# An antibody Fv against PqqD

The target is coenzyme PQQ synthesis protein D (PqqD) from Bacillota.

Target sequence: MKLKNGIVTNSIDGESFAIATGEASKSFNGLIKNNPTAAYIFELLKTEQTEESIVKAMMDKYEVDEATVKADVNELLNLLKSKNLIEE

Starting Fv, numbered sequentially along each chain: VH: EVQLVQSGAEVKKPGSSVKVSCKASGGSISNFPISWVRQAPGQGLEWMGGISLMVGVTNYAQKFQGRVTITADESTSTAYMELSSLRSEDTAVYYCARVDSTLGVVLYGIDSWGQGTLVTVSS VL: NFMLTQPHSVSESPGKTVTISCTRSSGNIGNHQVYWYQQRPGSAPTTVIYRGSKRPSGVPDRFSGSIDSSSNSASLTISGLKTEDEADYYCQSGDRSGKTGVFGGGTKLTVL

Predicted complex (target, then binder):
């Protein structure tokens, strides 16, 4: 799975952000700006990923237990799928 | 630490409505979802629905669709559950609960419970 | 939709270990978060296991949660049973969207 074409993502001076299209983009972009964990997962999804590969990358980057990472990853993927932002 | 304090017990007649409040302290309801759960006397827990101001989502269990309205007031950090067209079967303790959700998408999985509000529906 | 099935009651002696099951009727339980709640008579529930296997602060380590995909079930295990563990126990899980939650029917634990 990865982000659909037309989703603009940038990383500038350690800040990561994404631009979703449409009316939902304001609250979604605010959530991404205020949640570095979500921003990192969004960055990973610029390329083809599985849920497992995202979990592994998260555990390599952060000192967080697997149960917490799996919950956070699943929650973000559900959000992105509900907004039709993911190519499977 | 987040604490949830609910409004007091109510006695209602069939056909009326009840609105239970749930005030959060130690944290804002802008930062976590709230779920509503009820328990009839001698019965199990029943999920009614939830609200997340974080992502602008409200959802209800199918059983309560059309009779329940869940709202929130960010300025007072207070969530509300209103149940209409009350019947004797609606006699229950009603709980509000903080949902364990990092992004505010999930409306189940509770980490903190309100004290409960008894609603008695009788003629 | 799906259901979560728990035994109606379980009993065991102080100091022993009990396991309470929570079986999901459809969909793989391992693809969903599972929570466990303890409710003593006359009290609000409290969370004893979150996200399948984690314990909140203040919950003794003799409480543990696990997932068994082969039986499509979650389990709450309480070792070193104490009389204070006598309570009703509920599991909860949801659908893949996370926007709907379901409780199991509850299990009465008796410590004899």
């Amino acid at each position: 799975m990865k982000l659909k074409n037309g989703i603009v993502t940038n990383s500038i001076d350690g800040e990561s952000f994404a631009i979703a299209t449409g009316e939902a983009s304001k609250s979604f972009n605010g959530l991404i700006k205020n949640n570095p964990t979500a921003a990192y997962i969004f960055e990973l999804l610029k390329t083809e990923q599985t849920e497992e590969s995202i979990v592994k990358a998260m555990m390599d980057k952060y000192e967080v237990d697997e149960a917490t990472v799996k919950a956070d990853v699943n929650e973000l993927l559900n959000l992105l799928k509900s907004k039709n932002l993911i190519e499977e | 630490e987040v604490q949830l304090v609910q409004s007091g017990a109510e006695v209602k007649k069939p056909g009326s409505s009840v609105k239970v409040s749930c005030k959060a302290s130690g944290g804002s309801i802008s930062n976590f979802p709230i779920s509503w759960v009820r328990q009839a006397p001698g019965q199990g827990l029943e999920w009614m629905g939830g609200i997340s101001l974080m992502v602008g989502v409200t959802n209800y269990a199918q059983k309560f669709q059309g009779r329940v309205t869940i709202t929130a007031d960010e300025s007072t950090s207070t969530a509300y559950m209103e149940l209409s067209s009350l019947r004797s079967e609606d006699t229950a303790v009603y709980y509000c609960a903080r949902v364990d959700s990092t992004l505010g998408v999930v409306l189940y999985g509770i980490d903190s419970w309100g004290q409960g509000t008894l609603v008695t529906v009788s003629s | 939709n799906f259901m979560l099935t728990q035994p109606h009651s379980v009993s065991e002696s102080p100091g022993k270990t009990v396991t309470i099951s929570c079986t999901r009727s459809s969909g793989n339980i391992g693809n969903h978060q599972v929570y466990w709640y303890q409710q003593r008579p006359g009290s609000a529930p409290t969370t004893v296991i979150y996200r399948g296997s984690k314990r909140p602060s203040g919950v003794p380590d003799r409480f543990s949660g696990s997932i068994d995909s082969s039986s499509n079930s979650a389990s709450l295990t309480i070792s070193g049973l104490k009389t204070e563990d006598e309570a009703d126990y509920y599991c909860q899980s949801g659908d893949r969207s996370g926007k709907t939650g379901v409780f199991g029917g509850g299990t009465k634990l008796t410590v004899l």

Nothing here was measured: structures and outcomes alike are computed predictions.

## The VH loops and the target's helices

Round 1 makes VH G56D in CDR-H2 and VH L103Y in CDR-H3. The old residues have no assignable contacts, since the starting Fv cannot be placed reliably. Predicted binding under these mutations is greatly improved, and the variant becomes the reference, the design on which mutations are made until another outranks it.

VH D56 hydrogen-bonds to target S27. VH Y103 lies against target L31, N35, A38, D72, E75 and L76, with a hydrogen bond to T37 and a backbone one to E75. A ring with a polar tip plausibly suits this mixed surface, though neither mutation can be credited alone.

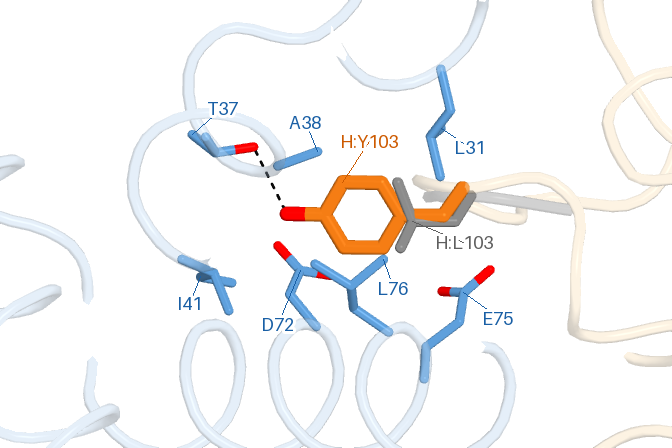
VH L103Y, old side chain gray and new orange, with target residues including T37, A38 and L76 in blue. Dashes in these pictures mark polar contacts in a single prediction; only those that persist from model to model count as bonds in the text.

Round 2 makes VH T102I. The threonine touches and hydrogen-bonds to target D72 and has a backbone bond to E75. What the mutation produces is much weaker predicted binding. No dependable pose remains, perhaps because a larger, nonpolar group sits poorly beside the carboxylate.

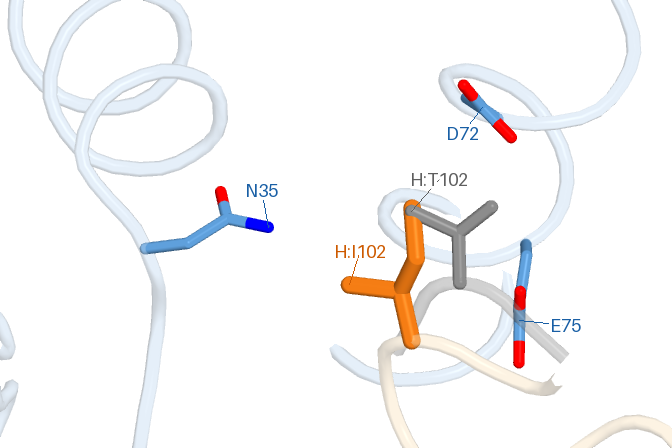
VH T102I with target N35, D72 and E75.

Round 3 pairs VH Y103L, removing the ring beside target T37, with VH D111Y, at a position without steady contact. Predicted affinity goes down sharply. The Fv has no clear placement; loss of the ring is a likely cause, but is not isolated.

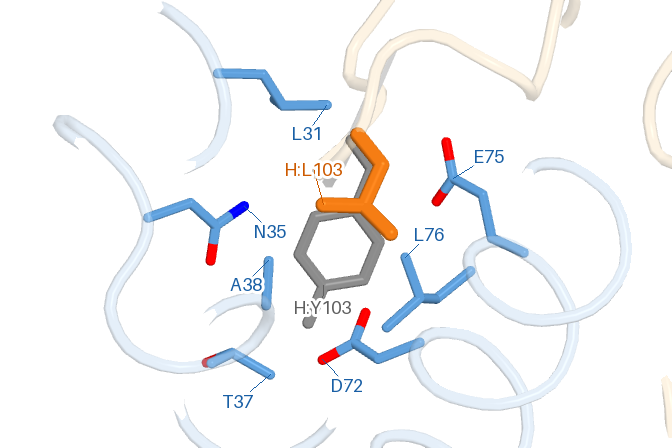
VH Y103L with target L31, T37, A38 and L76.

## CDR-H3 beside target D72 and E75

Round 4 combines VH Y103L and V106R with VL Q33L and S97D. Besides the tyrosine's contacts, VH V106 touches target E75, VL Q33 meets target A71, and VL S97 grazes target N78. Modelled binding under this set is improved, and all four mutations enter the reference.

VH R106 forms salt bridges with target D72 and E75, VL L33 rests on target A67 and A71, and VL D97 meets target N78. VH L103 covers less than tyrosine did, and VH T102 trades its hold on target D72 for a backbone bond to N35. The charge pairing may outweigh these losses.

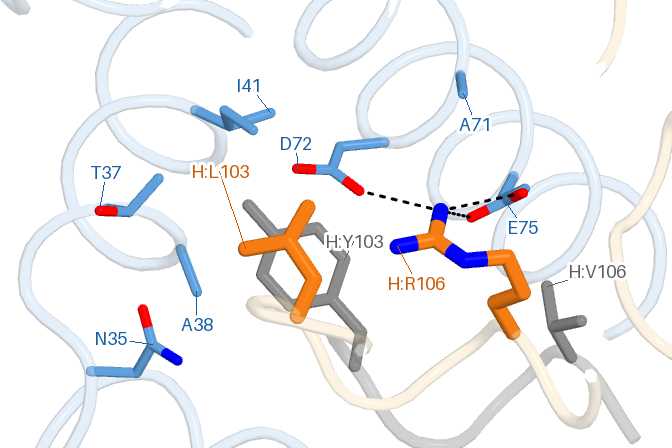
VH Y103L and V106R with target T37, A38, D72 and E75.

Round 5 makes VH R106V alone, replacing the partner of target D72 and E75. What this produces is far weaker computed binding. The pose becomes uncertain, suggesting that the two acids call for a long, positive side chain.

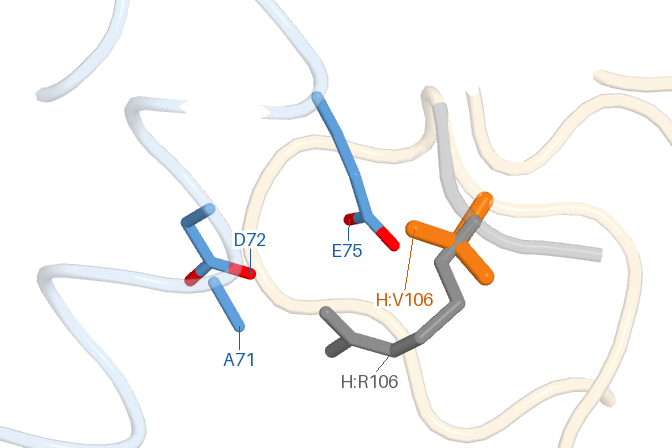
VH R106V with target A71, D72 and E75.

Round 6 makes VH L103Y, where leucine touches target T37, A38, D72 and L76. Predicted affinity goes up, and this variant becomes the reference. Tyrosine keeps those contacts, adds target L31, N35 and I41, and hydrogen-bonds to T37, while VH T102 regains target D72. The ring probably fills the space between the helices more completely.

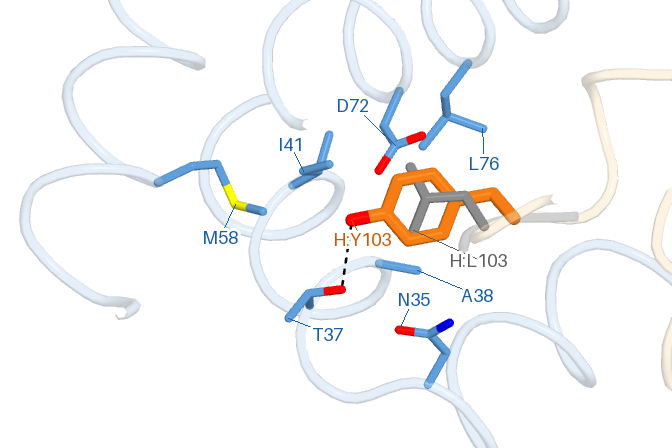
VH L103Y with target N35, T37, I41 and L76.

Round 7 makes VH M54I and R106T. The methionine brushes target S27 and L31; the arginine pairs with target D72 and E75. Predicted binding under the pair is severely impaired. VH I54 stays marginal, VH T106 offers only a backbone bond to target E75, and VH Y103 loses packing against target T37 and I41. The missing charge is the likelier cause, in keeping with round 5.

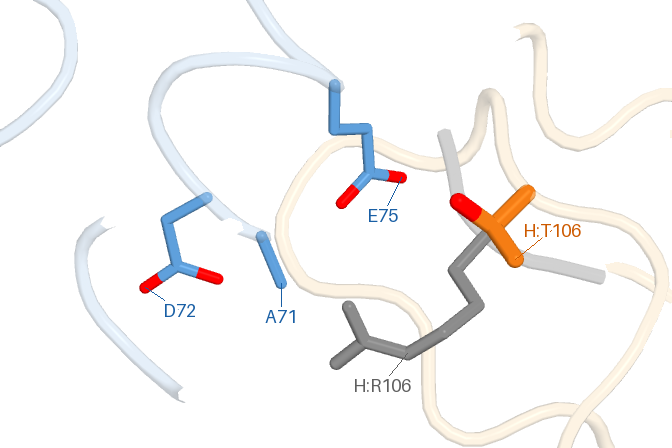
VH R106T with target A71, D72 and E75.

## The VL contacts and their VH neighbours

Round 8 combines VH Y103W with VL K54Y, R96S and D97L. The tyrosine bonds to target T37, VL K54 pairs with target D65, VL R96 engages target E51 and N74, and VL D97 skims target N74, E75 and N78. The set produces much weaker predicted binding. No reliable complex emerges; an oversized ring, the lost salt bridges or both could be responsible.

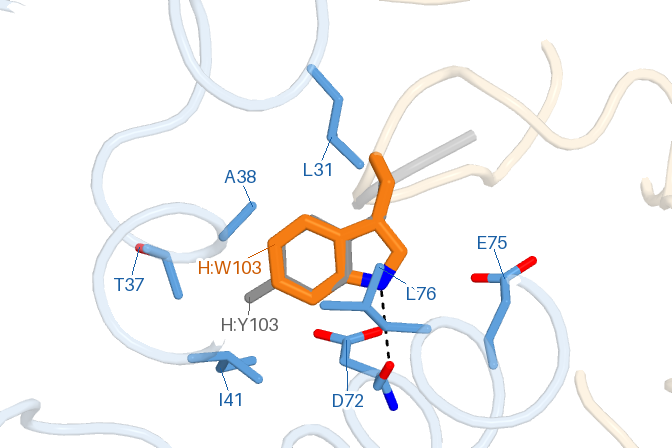
VH Y103W with target L31, T37, I41 and L76.

Round 9 makes VH V55T with VL R51K, K54S and D97P. The old residues respectively touch target L79, touch T68, pair with D65 and skim the area around N78. Expected affinity goes down steeply. VH T55 still meets target L79, but VL K51 only grazes target T68 and VL S54 has no steady partner. VL P97 stays peripheral. VH R106 loses its bridge to target D72, and VL R96 its backbone bond to target N74, so several polar losses probably add up.

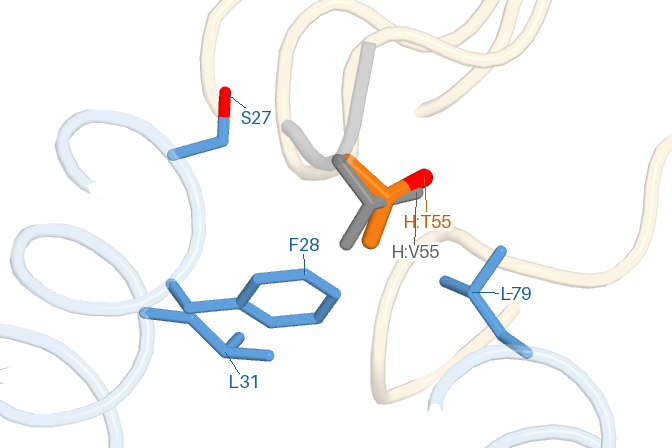
VH V55T with target S27, F28, L31 and L79.

Round 10 makes VH D56E, lengthening the acid that hydrogen-bonds to target S27. Predicted binding is roughly preserved, and the reference keeps aspartate. Glutamate rests against S27 without the bond, which suggests that this particular bond is replaceable.

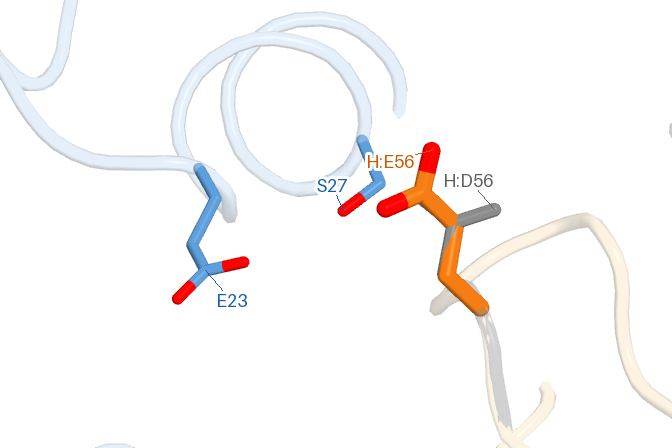
VH D56E with target E23 and S27.

Round 11 joins VH Y103L to VL K54N, changing the partners of target T37 and D65. What they produce is far weaker modelled binding, with no trustworthy pose. The round 4 design has a defined pose and differs only in retaining VL K54, so the lysine's salt bridge appears to matter, at least when the tyrosine is absent.

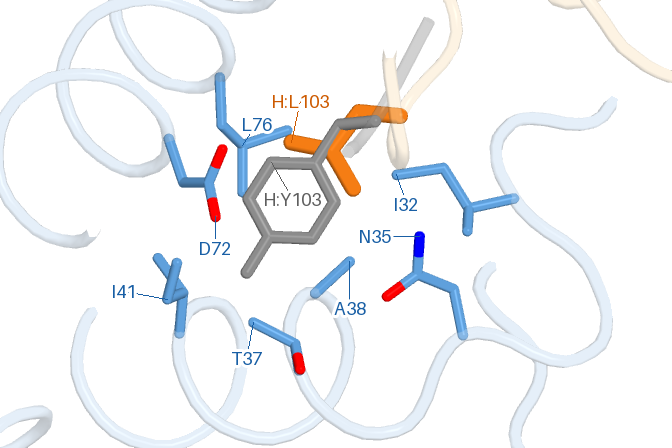
VH Y103L with target T37, A38, I41 and L76.

## Along the target helix from D72 to L79

Round 12 makes VH V105L and VL D97S. The valine sits against target E75, L76 and L79; the aspartate lightly touches target N74, E75 and N78. Predicted affinity goes down markedly. VH L105 exchanges target L76 for N78, and VL S97 only brushes target N78. Although new hydrogen bonds form to target E75, VH Y103 loses packing on target T37 and I41, and VH D56 its bond to target S27. The longer leucine may displace CDR-H3.

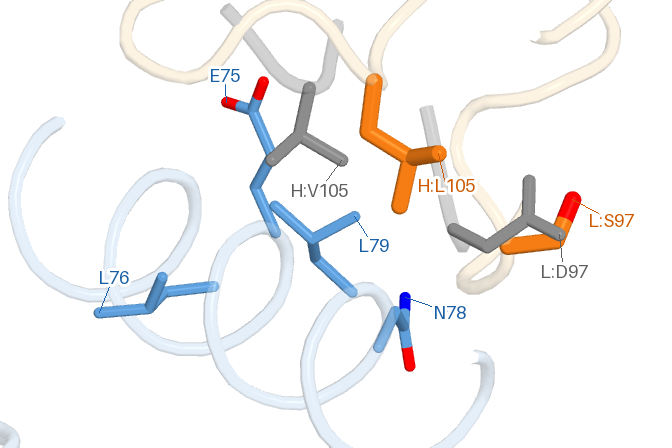
VH V105L and VL D97S with target E75, L76, N78 and L79.

Round 13 makes VH V55S and D56F, replacing residues that touch target L79 and bond to S27. Computed binding under the pair is strongly impaired. Serine scarcely reaches L79, and phenylalanine finds no steady contact. VH Y103 loses its hydrogen bond to target T37, and target D72 pairs with VL R51 in place of VH R106. Loosening CDR-H2 seems to disturb the wider interface.

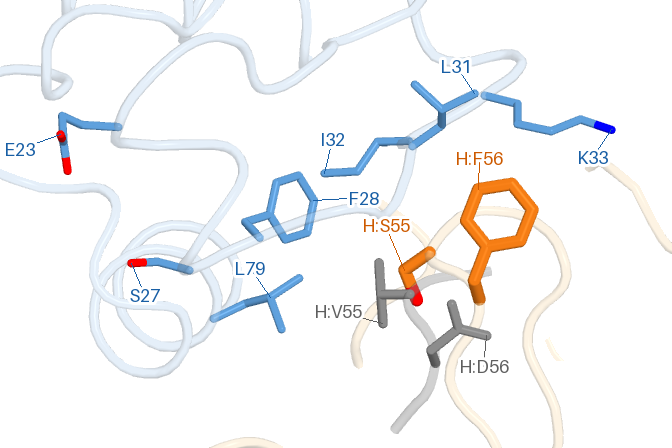
VH V55S and D56F with target S27, F28, L31 and L79.

Round 14 combines VH D56E and V105T with VL K54D and G98K. The old residues respectively bond to target S27, lie against E75, L76 and L79, pair with D65, and graze E75. The combination produces much weaker predicted binding. The Fv cannot be placed with confidence. An acid facing target D65 and a hydroxyl among the target's leucines are both plausible liabilities.

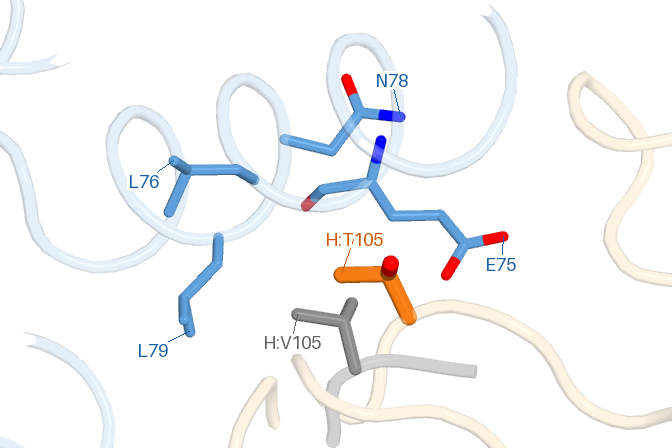
VH V105T with target E75, L76, N78 and L79.

Round 15 makes VH T102I and Y103L. The threonine bonds to target N35 and D72, and the tyrosine nestles among target L31, T37, I41 and L76. Predicted affinity goes down sharply, leaving no settled pose. Since the round 4 design holds a pose with leucine, the isoleucine again looks poorly tolerated.

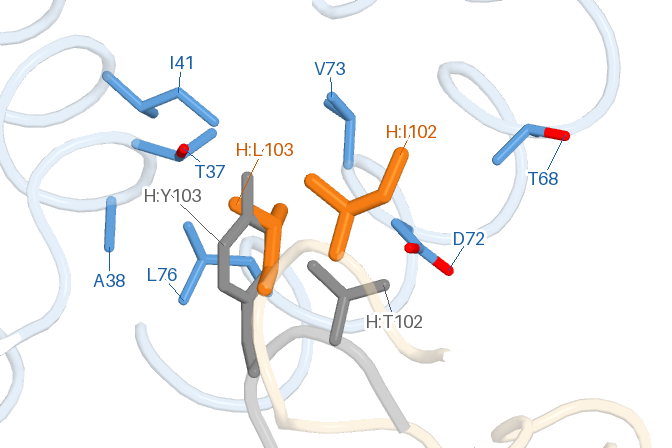
VH T102I and Y103L with target T37, I41, D72 and L76.

Round 16 makes VL R96K. The arginine forms a salt bridge with target E51 and both touches and hydrogen-bonds to N74. Predicted binding is essentially preserved, and the reference stands. Lysine only skims target N74, E75 and N78, while VL D97 gains a hydrogen bond to target N78. That may compensate, but the contacts do not fully explain the tolerance.

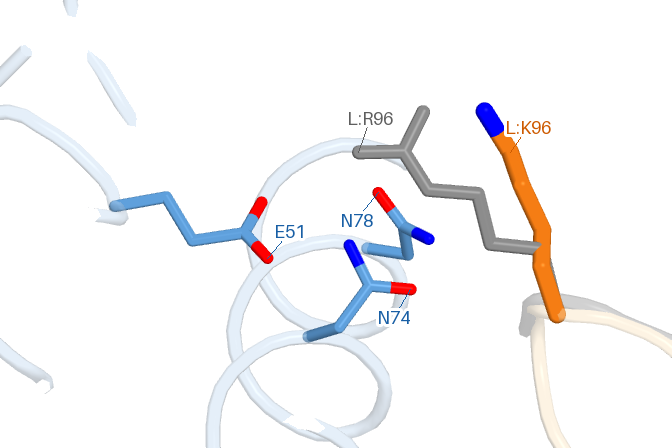
VL R96K with target E51, N74 and N78.

## The whole interface

The best design is the reference from round 6, predicted to bind far better than the start. It carries VH G56D, L103Y and V106R with VL Q33L and S97D.

Its sequence: VH: EVQLVQSGAEVKKPGSSVKVSCKASGGSISNFPISWVRQAPGQGLEWMGGISLMVDVTNYAQKFQGRVTITADESTSTAYMELSSLRSEDTAVYYCARVDSTYGVRLYGIDSWGQGTLVTVSS VL: NFMLTQPHSVSESPGKTVTISCTRSSGNIGNHLVYWYQQRPGSAPTTVIYRGSKRPSGVPDRFSGSIDSSSNSASLTISGLKTEDEADYYCQSGDRDGKTGVFGGGTKLTVL

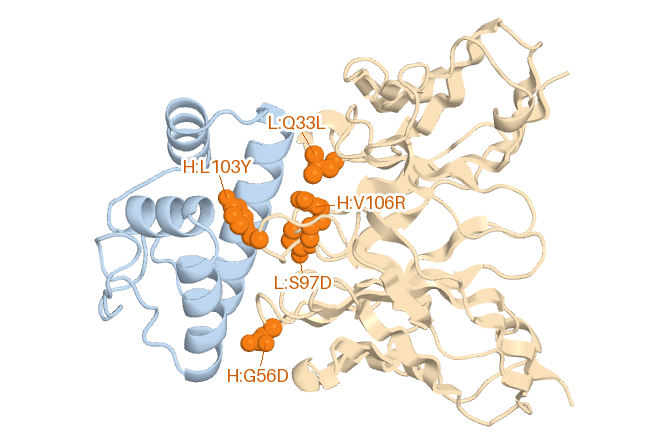
The final complex, target pale blue and Fv pale orange, with side chains that differ from the start as orange spheres.

The predictions favor an interface centred on CDR-H3: a small polar threonine at VH 102 beside target D72, tyrosine at VH 103 between the helices, and arginine at VH 106 against target D72 and E75. Evidence from combined mutations also favors compact valines at VH 55 and 105 near target L79, and lysine at VL 54 opposite target D65. Either acid serves at VH 56, and either arginine or lysine at VL 96.

They disfavor isoleucine at VH 102, leucine in place of tyrosine at VH 103, and loss of the positive charge at VH 106 or VL 54. Less certainly, they argue against extra bulk at VH 103 or 105.